# Tuning a minibinder against a bacterial pyrophosphokinase

The target is 2-amino-4-hydroxy-6-hydroxymethyldihydropteridine pyrophosphokinase from Rhodospirillales.

Target sequence: MAVGGDIFIGIGANLPAVGYQDAYQTCLAAIQIITQKSHLRLINCSPWYATAPVPAADQPWFVNAVLSVATESTPAALLQELHAVEDLFGRRRQKRNEARVLDLDLLDFQGALSDCKNAAAVHPILPHPRLHERAFVLYPLRDLSPHWQHPRSGRAIAALIADLSSDQLITAYQP

Starting binder sequence: MDLPISLEEIERIFERAQRQAKAKPSFAKNLFNFVAARHPGSVSKSKLIEELKNLKKGLPDKHRGFKKFVQAAIDILKKL

The two are predicted to dock like this:
């Protein structure tokens, strides 16, 4: 069951969706939609973090967490479902950019390795190609899976966190 | 007295703190964006100080420069 068995999804927002009080409540609503799907079960949600945009911009900080889920779906089917949930919350105008309100990222699917070099495959890139560089992924992922190792490099999550640049400001989120 | 401080005044306070701490200009912008998202127009001095202390407490050690900047902002606020 457990060897490379977990599926991890990154969740984040820095703007409230229409009808929600803040970005955190938007993320909670997204989690509820995810848990209502019959083929997708939420196992755990990490502690939440507040993270500054990089590079610094006239934008609110993000709230971020990592979810662990169980599903019998393929990675491609799961990614499509995540995109469908993102679309429900729409897009909001920010200074200089229009941005998706909600981000859902498929981070790791049971340790599976896939690669866009196989042009015939319409599959997610696994593990997420930038998860090892992102404080807003690594800190909450560590909280859920402190012994997690990157499926491609074998590196321990503590080592990945130690390598993060100091310009990714992150703090525990206080709801 | 625990009077509300406007976002405009808070921004000026954070810019003053950034200059006093000789911190990166981005630190004042980042801290202001943190506060402004939580408070649409103003916030009491005591609540702002509490939030900044909590932010500082939750920051990893690699953010020591930002922590020092946040403390400078707290110190200015305490003198108001």
């Amino acid at each position: 069951m457990a060897v490379g068995g977990d599926i991890f999804i990154g969740i984040g927002a820095n703007l409230p969706a229409v009808g929600y009080q803040d970005a955190y409540q938007t993320c909670l609503a997204a989690i509820q939609i995810i848990t209502q799907k019959s083929h997708l079960r939420l196992i755990n949600c990490s502690p939440w973090y507040a993270t500054a945009p990089v590079p610094a911009a006239d934008q609110p900080w993000f709230v971020n967490a990592v979810l662990s889920v169980a599903t019998e779906s393929t990675p491609a089917a799961l990614l499509q479902e995540l995109h469908a949930v993102e679309d429900l919350f729409g897009r909001r105008r920010q200074k200089r950019n229009e941005a998706r309100v909600l981000d859902l990222d498929l981070l790791d699917f049971q340790g599976a390795l896939s690669d866009c070099k196989n042009a015939a495959a319409v599959h997610p890139i696994l593990p997420h190609p930038r998860l090892h560089e992102r404080a807003f992924v690594l800190y909450p992922l560590r909280d859920l899976s402190p012994h997690w190792q990157h499926p491609r490099s074998g590196r321990a999550i503590a080592a990945l966190i130690a390598d993060l640049s100091s310009d990714q400001l992150i703090t525990a989120y206080q709801p | 007295m625990d009077l509300p401080i406007s976002l405009e005044e808070i921004e000026r306070i954070f810019e003053r703190a950034q200059r006093q701490a000789k911190a990166k200009p981005s630190f004042a912008k980042n801290l202001f964006n943190f506060v402004a998202a939580r408070h649409p127009g103003s916030v009491s001095k005591s609540k702002l100080i509490e939030e900044l202390k909590n932010l500082k407490k939750g920051l990893p050690d690699k953010h020591r420069g930002f922590k020092k900047f946040v403390q400078a902002a707290i110190d200015i606020l305490k003198k108001l």

All structures and binding outcomes here come from computer prediction rather than measurement.

## Trial 1: N33->S

With the starting design as the reference, N33->S raises predicted affinity. In binder helix 2, N33 lies against target Q59 and hydrogen-bonds to the backbone of A57 and Q59. The shorter serine bonds to target W61 instead. Binder K29 loses its salt bridge to target D58, and binder L55 loses its side-chain packing, so a small polar group beside W61 seems worth the trade. This variant becomes the reference.

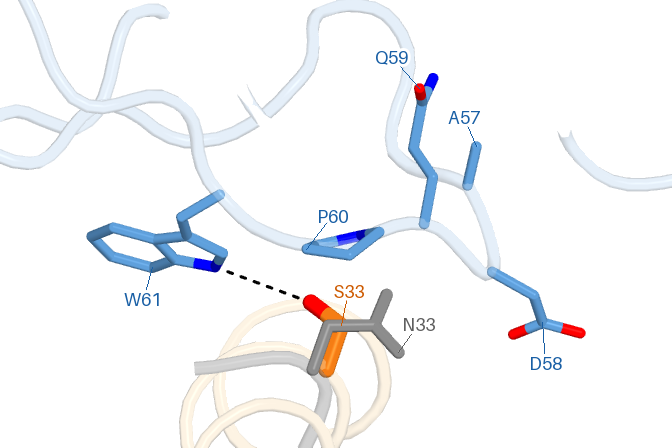
N33->S beside target A57, Q59 and W61, with the old side chain gray, the new one orange and target residues blue. These views use one predicted model apiece and draw its polar contacts as dashes; the discussion ignores those that don't recur across predictions.

## Trial 2: F34->L and L59->R

This variant's predicted affinity sinks far below the reference, and the model cannot place it reliably. In the reference, F34 in helix 2 rests on target W61, while the binder's loop residue L59 sits against target T171 and bonds to it through the backbone. Losing an aromatic ring or putting a charge in a greasy spot could each be responsible. Neither change is kept.

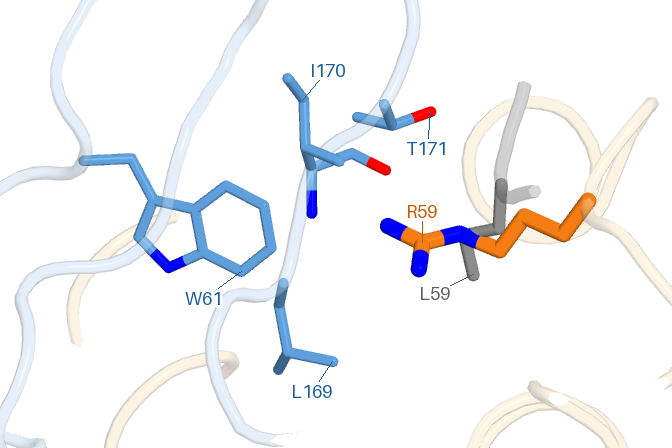
L59->R, overlaid on the earlier design's pose, near target W61, L169 and T171.

## Trial 3: S33->L and H63->F

Predicted binding trails the reference, and the pair is dropped. Leucine at 33 gives up the hydrogen bond to target W61 and only grazes that loop. H63, in the binder loop between helices 3 and 4, bonds to the backbone of target S166 and Q168. Phenylalanine fits against the same stretch but cannot make those bonds. Binder A37 and F66 also slip off target P60 and W61, respectively. The added grease apparently doesn't repay these losses.

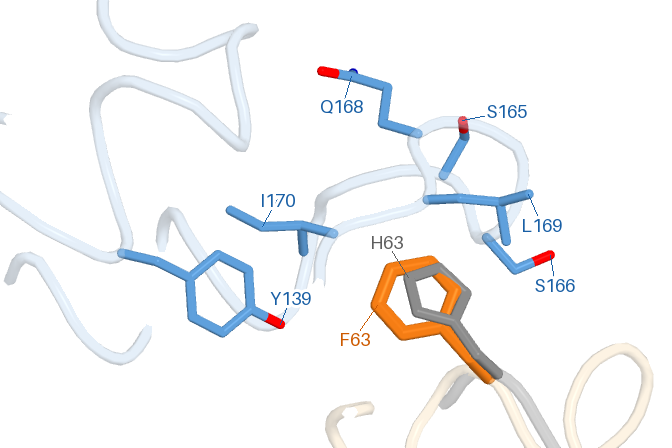
H63->F beside target S166, Q168, L169 and I170.

## Trial 4: F27->Y and R38->N

These changes bring a predicted gain in affinity. Both sit in helix 2. Position 27 has no lasting target contact with either ring, and R38 merely brushes target Q174, which asparagine no longer does. The contacts don't explain the gain, and neither change can be credited separately. Both go into the new reference.

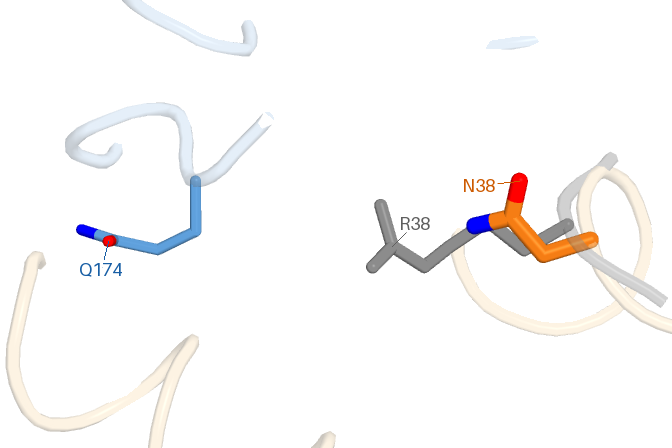
R38->N with target Q174.

## Trial 5: N30->L

Relative to the reference, N30->L lowers predicted affinity. N30, in helix 2, touches target L169 and bonds to W61 through its own backbone. Leucine keeps that bond but leans toward target P53 and A56 instead. Binder L55 and H63 gain contacts, while binder K24 loses its bond to target S166, K29 leaves target A56, and G58 loses its backbone bond to target A172. Asparagine may seat the helix better, and it stays.

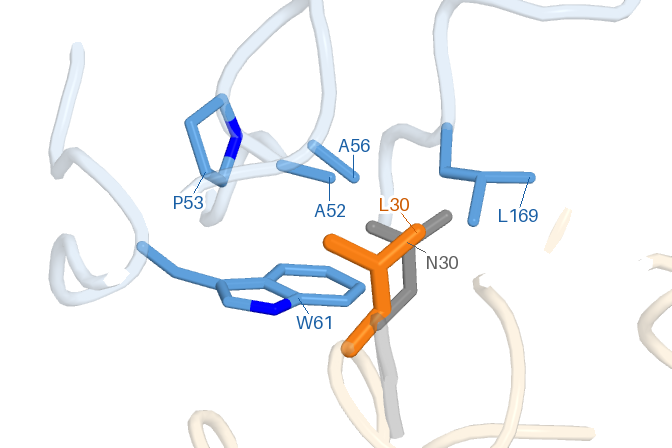
N30->L among target P53, A56, W61 and L169.

## Trial 6: N30->S and F66->E

Predicted affinity falls far below the reference, with no dependable binding pose. F66, in helix 4, normally covers target W61 and L169, and a carboxylate is a poor partner for those hydrophobic side chains. Serine also shortens residue 30, which touches the same L169. Either could upset this patch, and both are discarded.

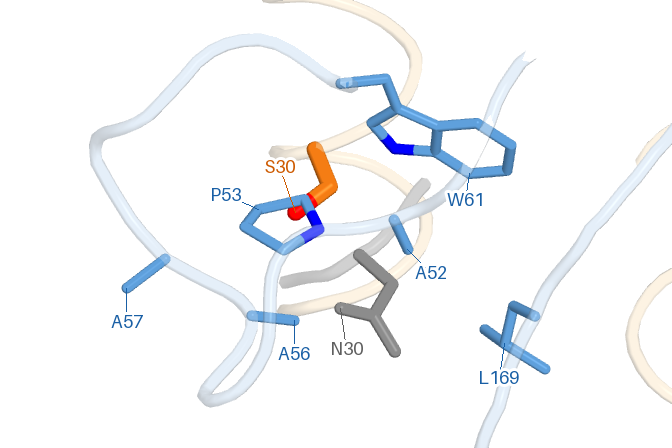
N30->S near target P53, W61 and L169.

## Trial 7: S26->E and N30->L

Modelled binding falls short of the reference. In helix 2, glutamate at 26 makes fuller contact with target A56 than serine does. L30 again trades target L169 for P53 and A56, while binder K24 loses target S166 and binder K29 loses both A56 and A57. Since N30->L is unfavorable alone, the simplest reading is that E26 fails to rescue it. The reference stands.

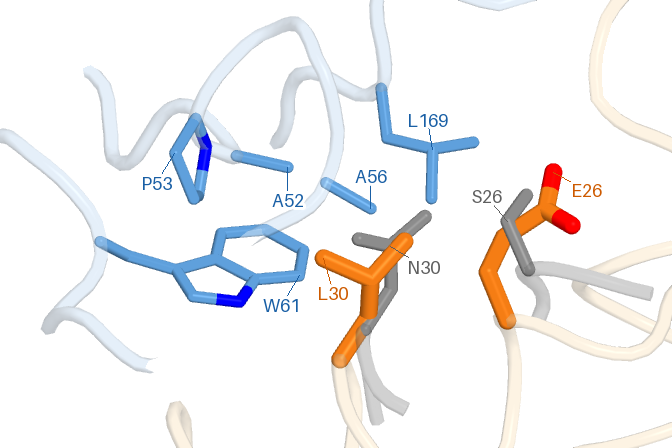
S26->E and N30->L near target P53, A56 and W61.

## Trial 8: P60->A and L77->V

The prediction for this pair is a gain in affinity. Binder P60, in the loop after helix 3, rests against target Y139 and I170. Alanine keeps the Y139 contact and forms a backbone-to-backbone hydrogen bond with I170, and binder H63 now bonds to the I170 backbone too. Unlike proline, alanine has a backbone NH to offer a strand edge, which plausibly helps.

Position 77, in helix 4, is away from the target either way, though a contribution from valine can't be excluded. The reference now carries both changes.

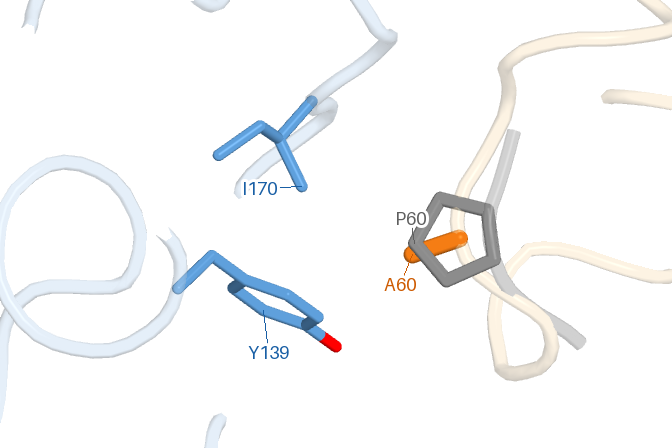
Binder P60->A beside target Y139 and I170.

## Trial 9: K29->A and F34->E

Together, these helix 2 changes sharply lower predicted affinity. K29 lies along target A56 and A57, whereas alanine hardly reaches A56. E34 still touches target W61 and even bonds to its backbone, but it replaces an aromatic ring with a charge that is probably costly to bury. Binder K62 also loses its bond to target A162. The blame can't be divided, and neither change is kept.

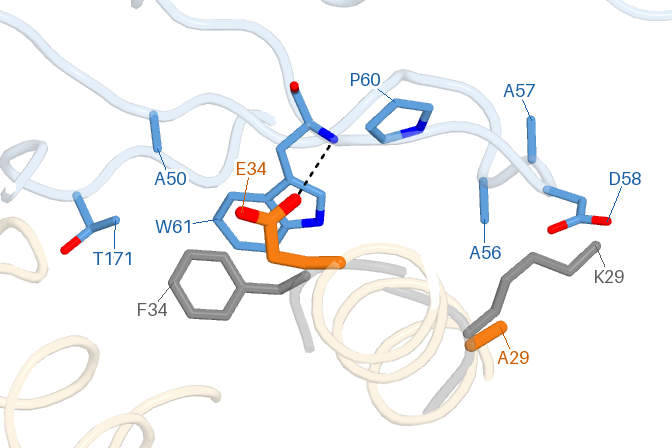
K29->A and F34->E near target A56, A57 and W61.

## Trial 10: S26->L and K62->L

Predicted affinity drops well below the reference, so the pair is set aside. L26 gains contact with target A56. The bigger difference is in the binder loop, where K62 bonds to the backbone of target I161, A162 and L164 at the end of a helix. Exposed carbonyls there are natural partners for a positive amine. Leucine just leans on target S166, and losing those bonds is the likelier cause.

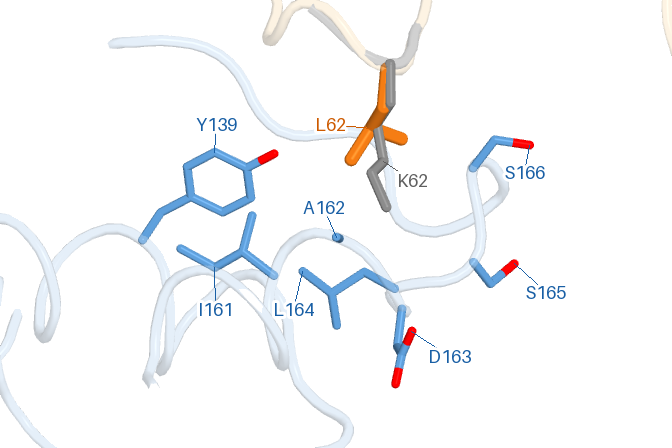
K62->L beside target I161, A162, L164 and S166.

## Trial 11: K29->G and F66->M

This variant is expected to bind more weakly than the reference. Glycine removes the contacts with target A56 and A57 and may loosen helix 2. Methionine at 66 still reaches target L169 but misses W61, suggesting that it covers the patch less well than a ring. Binder Y27 picks up target L169, while binder K62 loses target A162. Neither change carries forward.

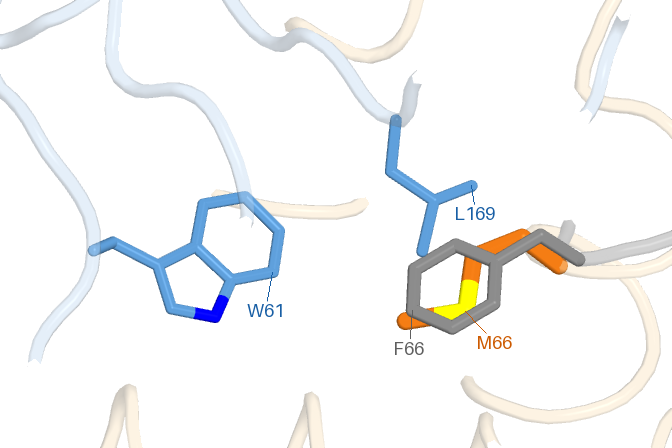
F66->M with target W61 and L169.

## Trial 12: F34->Y and K62->E

The modelled result is a loss in affinity. Tyrosine at 34 keeps the contact with target W61. Glutamate at 62 bonds to target Y139 but abandons the backbone of I161, A162 and L164, since a carboxylate cannot donate to carbonyls. That points to position 62, although the tyrosine isn't tested alone. The reference is unchanged.

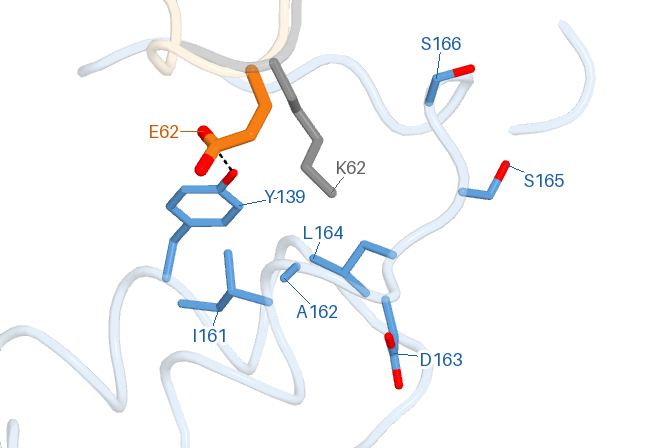
K62->E near target Y139, I161, A162 and L164.

## Trial 13: I76->E

I76->E lowers predicted affinity far below the reference. Neither residue makes lasting contact with the target from this spot in helix 4. Binder L55 gains packing against target W61 and T171, and binder K62 loses its bond to target A162, which hardly explains so large a drop. The charge may disturb the binder's own fold. I76 stays.

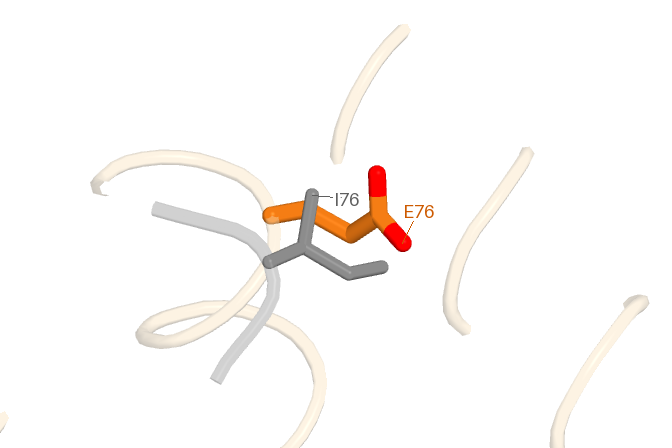
I76->E, with no target residue near enough to draw.

## Trial 14: S33->F and H63->F

Predicted affinity slips below the reference. F33 lies against target D58 and Q59 but has no hydrogen bond to W61. F63 sits in histidine's site without its bonds to the backbone of target S166, Q168 and I170. Binder K29 regains its salt bridge with target D58, but binder K24, L55 and G58 lose hydrogen bonds. As in trial 3, extra packing seems a poor substitute for polar contacts, and both changes are dropped.

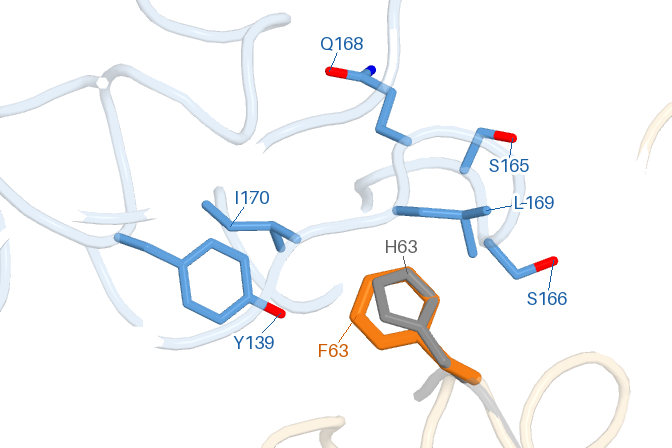
H63->F among target S166, Q168, L169 and I170.

## Trial 15: N30->G

Predicted binding lags far behind the reference, and no trustworthy pose emerges. Glycine has no side chain to meet target L169, and its flexibility may unsettle helix 2 just where the backbone bonds to target W61. Alongside the leucine result, this suggests that both the size and the character of asparagine matter. N30 is retained.

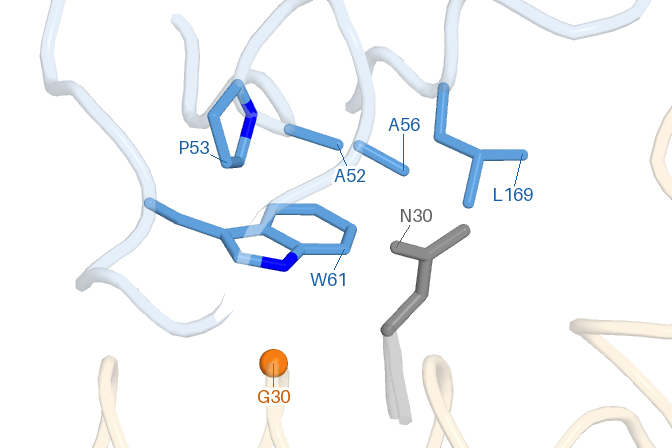
N30->G near target P53, A56, W61 and L169.

## Trial 16: L59->K and F66->L

This pair gives a large predicted loss in affinity, and the model finds no convincing placement. Lysine puts a charge where L59 meets target T171, and leucine removes the ring that spans target W61 and L169. The result echoes trial 2, which also combines a positive residue at 59 with the loss of a phenylalanine, but the effects can't be separated. Neither change is adopted.

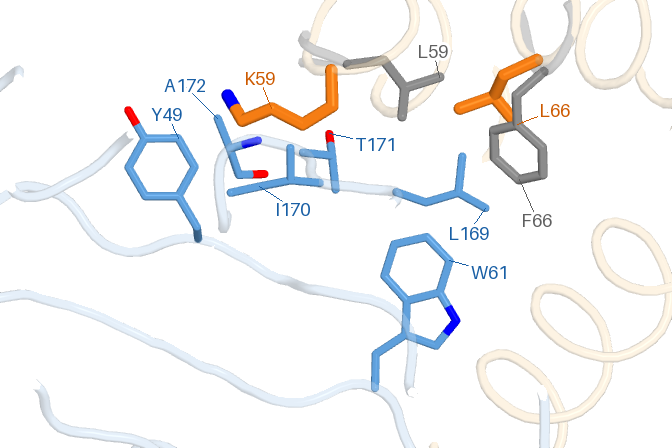
L59->K and F66->L, overlaid on the earlier design's pose, near target W61, L169 and T171.

## The resulting design

The best design is the one from trial 8, carrying F27->Y, N33->S, R38->N, P60->A and L77->V. Its predicted binding is far better than the starting design's, and its interface is modelled with confidence.

Final binder sequence: MDLPISLEEIERIFERAQRQAKAKPSYAKNLFSFVAANHPGSVSKSKLIEELKNLKKGLADKHRGFKKFVQAAIDIVKKL

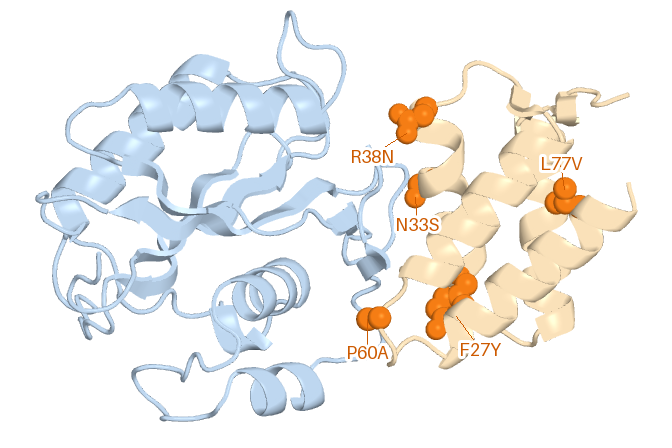
The final complex, with the target pale blue, the binder pale orange and the side chains that differ from the start as orange spheres.

## What this target wants

Around target W61 and L169, the predictions favor phenylalanine at binder 34 and 66, asparagine at 30 and a small hydrogen-bonding serine at 33. Next door, the long side chain of binder K29 lies along target A56 and A57, and binder A37 meets target P60.

Along the target's I170 to A172 strand, they favor backbone hydrogen bonds from binder L55, G58, L59 and A60, with a hydrophobic side chain at 59 and alanine rather than proline at 60. Polar side chains hold the preceding stretch: binder K62 bonds to the backbone of target I161, A162 and L164, binder H63 to that of S166, Q168 and I170, and binder K24 pairs with target S166 and D167.

The predictions argue against charges at binder 34, 59 and 66, hydrophobic replacements at 33, 62 and 63, an acid at 62, and shortening K29, though all of that evidence comes from paired changes. Single changes speak more directly: avoid leucine or glycine at 30, and avoid glutamate at 76, even though that position lies outside the interface.